The target was the CdiI immunity protein domain-containing protein from Actinomycetes.

Target sequence: MTADPRAELLAVFDDLRALLSQPDNDFSWSSWFGADDALAEVDEISAAIRAARTAADLPKFEIRSLFVPTGPVQEVSLSSGWGARFLTLADRCDAALEATS

Starting nanobody binder, numbered sequentially: QVQLQESGGGLVQAGGSLRLSCAASERTLSIGAVGWFRQAPGREREFLAQINYVLDRAYYAESVKDRTTISRDNAKNTVYLEMNNLNADDTGIYFCAAKLIPEGGGEPRNIYWGQGTQVTVSS

Every structure and outcome here reflects a computed view of the interface, not a laboratory measurement.

## Mutant 1: position 97

When Ala97 to Trp was applied to the binder, predicted binding fell far below that of the starting design. The CDR3 alanine had rested against target Phe33, and the mutant could not be placed reliably on the target. The indole was probably too large for a space that suited a methyl group.

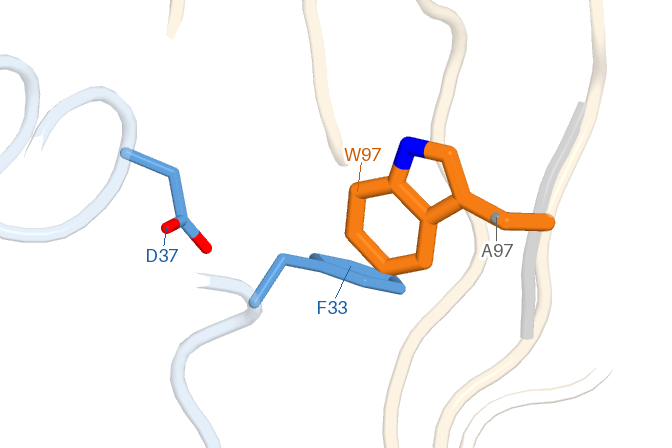
Ala97 to Trp, overlaid on the earlier pose, with the old side chain gray, the new one orange, and target Phe33 and Asp37 blue. Each close-up shows one of several predicted models, with close polar atoms joined by dashes; the text counts only contacts that most of the models share.

## Mutant 2: positions 35 and 50

After Gly35 to Glu and Gln50 to Asn, the binder showed a large loss in predicted affinity relative to the running best. Gly35 in CDR1 had grazed target Phe33, while Gln50 in CDR2 had lain against target Phe33 and Asp37. No dependable pose emerged. A carboxylate crowded against the ring or the shorter reach of asparagine could each have been responsible.

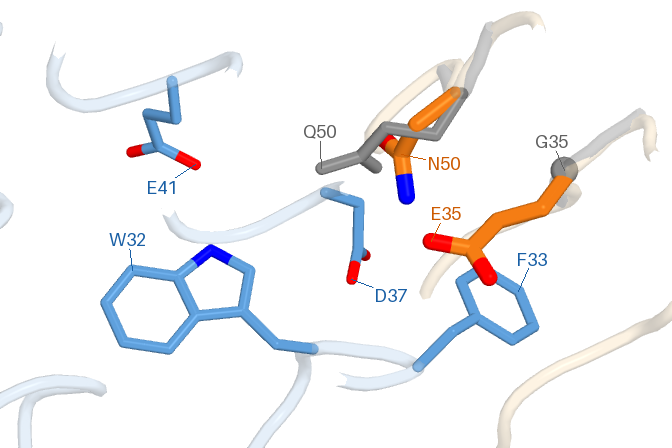
Gln50 to Asn and Gly35 to Glu, overlaid on the earlier pose, with target Trp32, Phe33, Asp37 and Glu41.

## Mutant 3: positions 33 and 109

Ala33 to Trp and Arg109 to Tyr in the binder greatly weakened modelled binding. Ala33 in CDR1 had touched target Phe33. Arg109 in CDR3 had paired backbones with target Ser28, leaned on Trp29 and Ser30, and formed a salt bridge with Glu75. The mutant's placement was uncertain, leaving added bulk and lost charge both plausible causes.

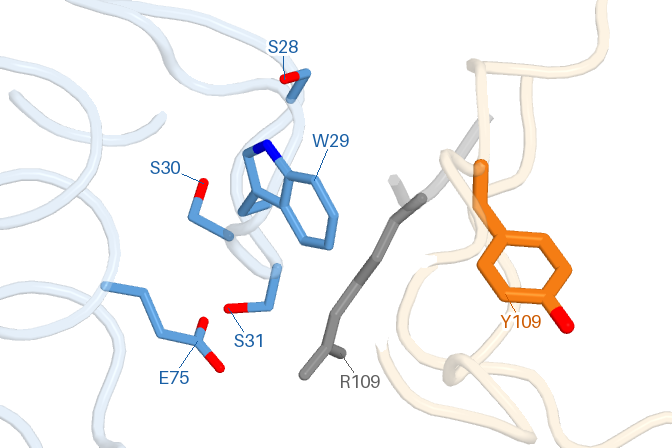
Arg109 to Tyr, overlaid on the earlier pose, with target Ser28, Trp29, Ser30, Ser31 and Glu75.

## Mutant 4: positions 33 and 99

Together, Ala33 to Ile and Lys99 to Tyr pushed predicted binding sharply downward. Lys99 in CDR3 had hydrogen-bonded to the target backbone at Phe27, Ser30 and Trp32, an arrangement that suits an ammonium group and that tyrosine could hardly reproduce. Isoleucine may also have crowded target Phe33, although there was no trustworthy pose to check.

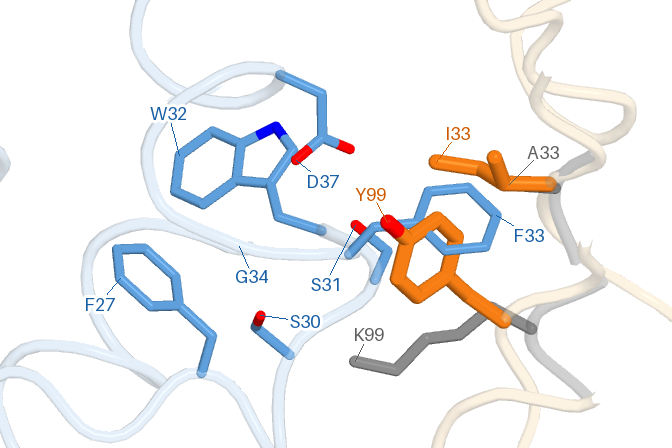
Lys99 to Tyr and Ala33 to Ile, overlaid on the earlier pose, with target residues including Phe27, Ser30, Trp32 and Phe33.

## Mutant 5: positions 59 and 108

With Tyr59 to Lys and Pro108 to Trp applied, computed binding went down steeply. Tyr59 in CDR2 had lain along target Glu41 and Glu44, and Pro108 in CDR3 against target Ser28 and Trp29. Although lysine complemented the acidic helix in charge, the complex was left poorly defined. Losing the tyrosine ring or forcing tryptophan against the target loop may have outweighed any attraction.

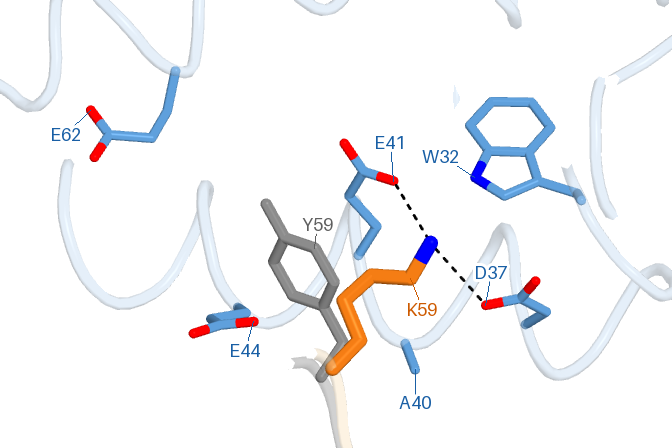
Tyr59 to Lys, with target residues including Asp37, Ala40, Glu41 and Glu44.

## Mutant 6: positions 35 and 55

After Gly35 to Gln and Leu55 to Ile, expected affinity was far below that of the running best, still the starting design. Leu55 in CDR2 had touched target Ser65, and Gly35 had sat at the edge of target Phe33. No reliable binding mode was found. Glutamine may have been too long for that gap, but the altered branching at 55 could also have mattered.

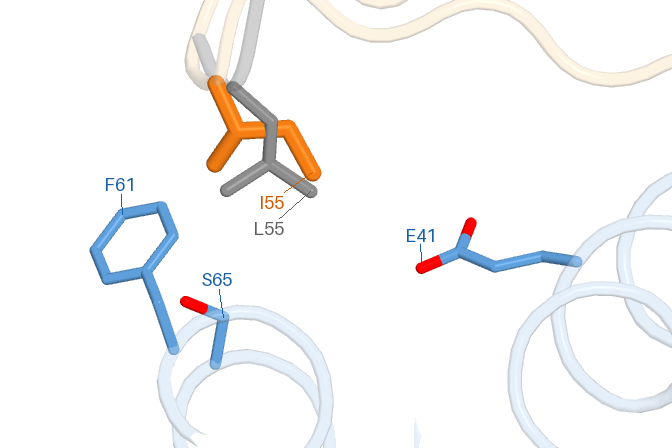
Leu55 to Ile, overlaid on the earlier pose, with target Glu41, Phe61 and Ser65.

## Mutant 7: position 33

Ala33 to Asn in the binder's CDR1 greatly strengthened predicted binding. Asparagine kept the contact with target Phe33 and reached target Ser31, which binder Arg109 now touched as well. A compact amide appeared to suit this partly polar loop, adding reach without much bulk. The swap was carried forward in the new running best.

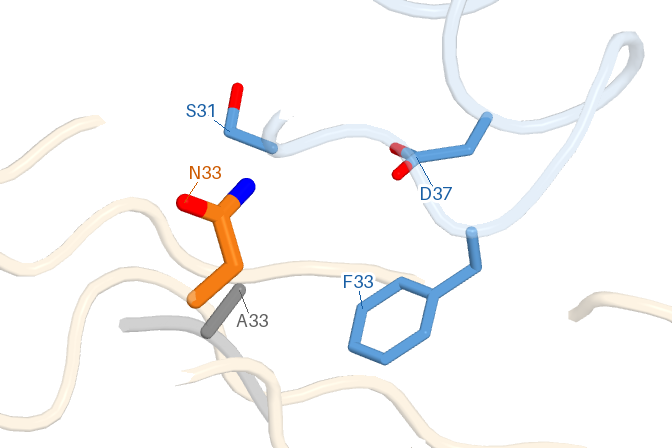
Ala33 to Asn, with target Ser31, Phe33 and Asp37.

## Mutant 8: positions 97 and 99

Ala97 to Val with Lys99 to His drove modelled binding far downward. Both original residues had bordered target Phe33, and the mutant had no well-defined position on the target. Histidine probably lacked the reach and charge for lysine's hydrogen bonds to the target backbone, while valine may have crowded the ring.

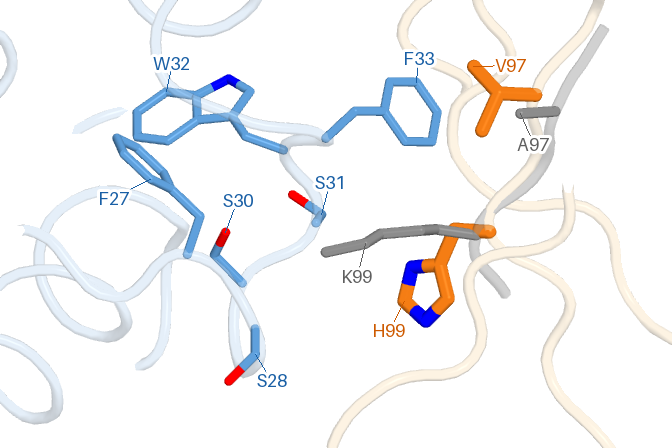
Lys99 to His and Ala97 to Val, with target residues including Phe27, Ser30, Trp32 and Phe33.

## Mutant 9: positions 59 and 105

When Tyr59 to His and Gly105 to Pro were applied, predicted binding went up, and both swaps joined the running best. Tyrosine had rested on target Ala40, Glu41 and Glu44. Histidine gave up Glu44 but added hydrogen bonds to Glu41 and to the side chain and backbone of target Asp37, suggesting that a small polar ring suited this acidic helix.

Binder Gln50 gained a hydrogen bond to the target Ser31 backbone and contact with Phe33, while binder Arg57 traded its salt bridge with target Glu62 for a hydrogen bond to Ser65. Position 105 made no lasting contact before or after, but proline may have stiffened CDR3, so the credit could not be assigned.

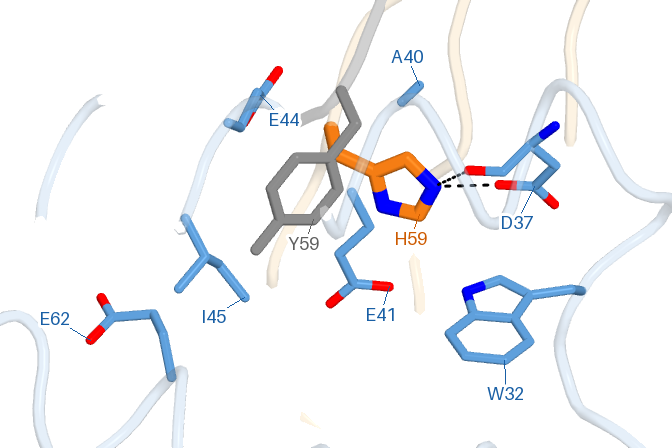
Tyr59 to His, with target residues including Asp37, Ala40, Glu41 and Glu44.

## Mutant 10: positions 35 and 108

After Gly35 to Ala and Pro108 to Ala, the binder showed a gain in predicted affinity over the running best, and both swaps were kept. Ala35 settled against target Phe33, which glycine had only brushed, and Ala108 preserved the contact with target Trp29. Binder Leu55 picked up target Phe61, although the hydrogen bonds from Arg57 to target Ser65 and from His59 to target Glu41 disappeared. A methyl filling the gap beside Phe33 was a plausible explanation, but neither swap was tested alone.

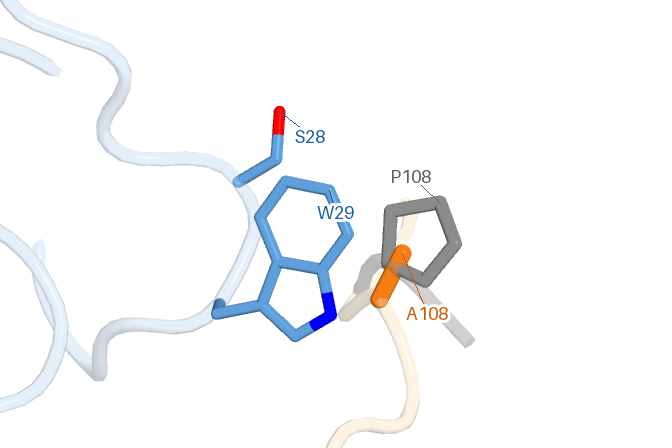
Pro108 to Ala, with target Ser28 and Trp29.

## Mutant 11: positions 57 and 109

Arg57 to Ser and Arg109 to Ser in the binder severely weakened computed binding. Arg57 in CDR2 had lain against target Phe61 and was again salt-bridged to Glu62, while Arg109 had engaged target Ser28 and Trp29. The mutant could not be positioned with any certainty. Serine presumably offered too little surface and no charge to complement an acidic target.

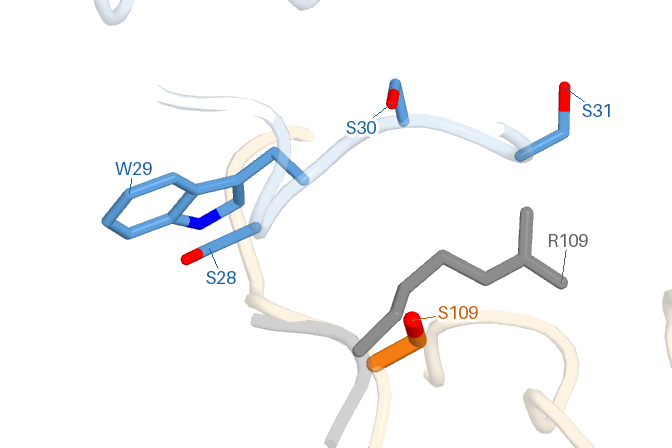
Arg109 to Ser, overlaid on the earlier pose, with target Ser28, Trp29, Ser30 and Ser31.

## Mutant 12: positions 35 and 59

The reversions Ala35 to Gly and His59 to Tyr pushed predicted binding steeply downward. Glycine scarcely reached target Phe33, and tyrosine regained target Glu44 at the cost of the hydrogen bonds to Asp37. Binder Gln50 lost its hold on target Ser31 and Phe33, and the binder Tyr60 backbone released target Glu44. Since Pro105 and Ala108 remained, the drop pointed to the value of Ala35, His59 or both.

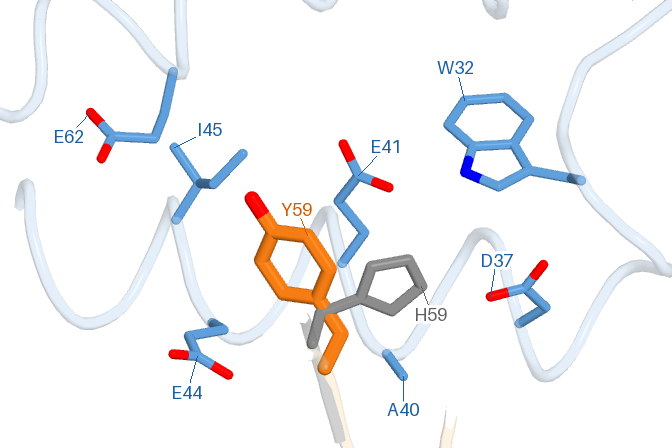
His59 to Tyr, with target residues including Asp37, Ala40, Glu41 and Glu44.

## Mutant 13: positions 55 and 106

With Leu55 to Thr and Gly106 to Phe applied, modelled binding went down. Leucine had reached target Phe61, whereas the shorter, more polar threonine made no consistent contact. The Gly106 backbone in CDR3 had hydrogen-bonded to target Trp29, which phenylalanine merely skimmed, perhaps because the bond needed glycine's flexibility. Either loss could have explained the decline.

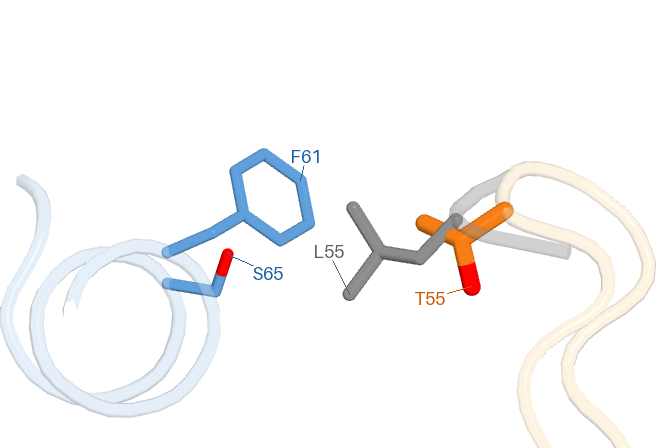
Leu55 to Thr, with target Phe61 and Ser65.

## Mutant 14: positions 33 and 108

After Asn33 to Ala and Ala108 to Glu, the binder lost predicted affinity relative to the running best. Position 33 no longer reached target Ser31, and binder Leu55 slipped off target Phe61. Glu108 touched target Ser28 as well as Trp29, and binder Lys99 and Arg109 gained contacts along that loop, without making up the difference. This fitted the earlier benefit of Asn33, though extra negative charge may also have hurt.

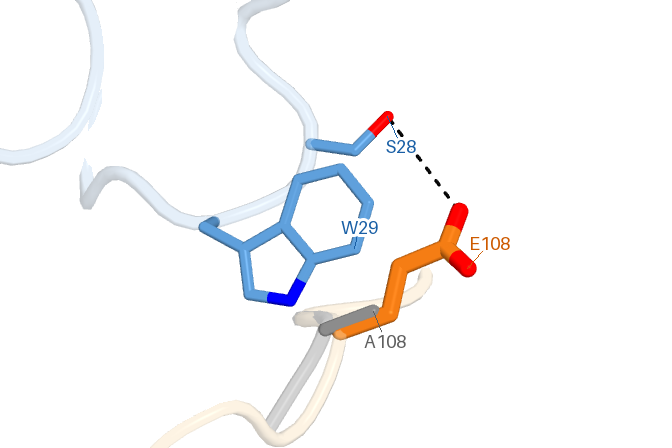
Ala108 to Glu, with target Ser28 and Trp29.

## Mutant 15: position 34

Val34 to Lys in the binder's CDR1 greatly weakened expected binding. Both residues only grazed target Phe33, so direct contact did not explain the result. Binder Asn33 and Gln50 lost their interactions with target Ser31, although binder Arg109 gained some with target Trp29 and Ser30. This position usually faces a nanobody's core, where lysine may have disturbed the support for neighbouring residues.

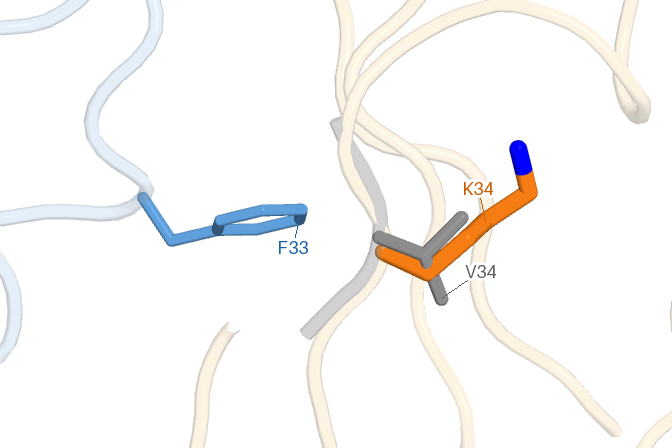
Val34 to Lys, with target Phe33.

## Mutant 16: positions 57 and 109

Arg57 to Lys with Arg109 to Leu sent predicted binding far downward. Lys57 kept the salt bridge to target Glu62 but lost Phe61, and Leu109 kept the backbone hydrogen bond to target Ser28 but lost Trp29. The surviving polar links suggested that one or both arginines mattered for contact with aromatic rings, which suits a flat, charged guanidinium group.

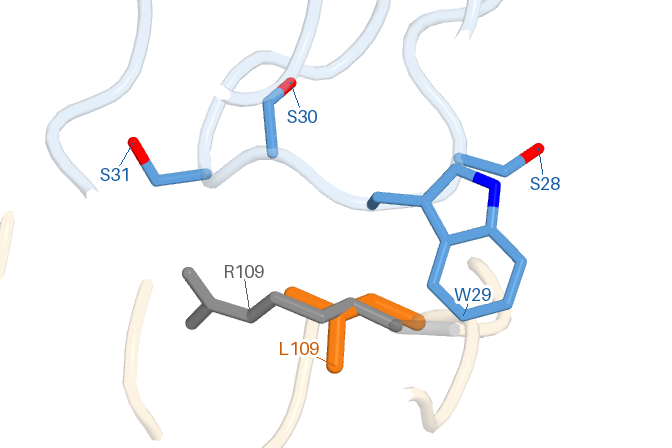
Arg109 to Leu, with target Ser28, Trp29, Ser30 and Ser31.

## The best design and what the predictions favored

Mutant 10 was the best overall, with a confidently modelled interface and far stronger predicted binding than the start. It carried Ala33 to Asn, Gly35 to Ala, Tyr59 to His, Gly105 to Pro and Pro108 to Ala.

Final sequence: QVQLQESGGGLVQAGGSLRLSCAASERTLSIGNVAWFRQAPGREREFLAQINYVLDRAHYAESVKDRTTISRDNAKNTVYLEMNNLNADDTGIYFCAAKLIPEGPGEARNIYWGQGTQVTVSS

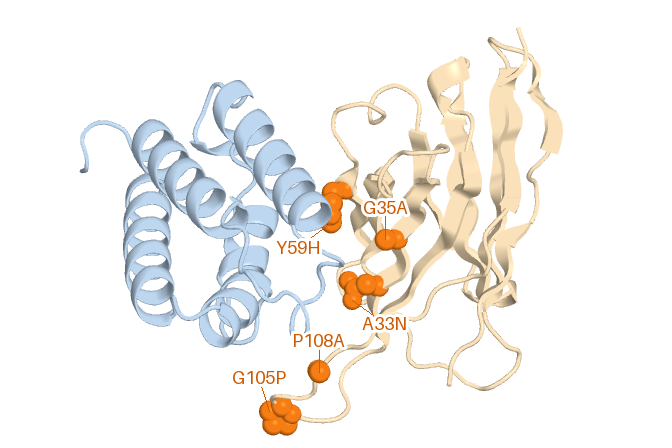
The whole final complex, with the target pale blue, the binder pale orange and side chains that differ from the start as orange spheres.

The predictions favored a close fit around target Phe33, supplied by binder Asn33, Ala35, Phe37, Gln50, Ala97, Lys99 and Ile111. The preferred side chains were alanine at 35 and 97 and a compact amide at 33, the only gain isolated by a single swap. Along the adjoining target loop, binder Lys99 and Arg109 bonded to the backbone, while Gly106, Ala108 and Arg109 met target Trp29.

On the target helices, the favored design placed hydrogen-bonding His59 and Gln50 at target Asp37, beside the binder's untested Phe47. It set hydrophobic Leu55 against target Phe61, with Arg57 spanning that ring and target Glu62.

The predictions argued against tryptophan at binder position 97 and lysine at 34. On the less certain evidence of paired swaps, they also disfavored bulky residues at 33, 35 and 106, a short polar residue at 55, and replacement of Lys99, Arg57 or Arg109.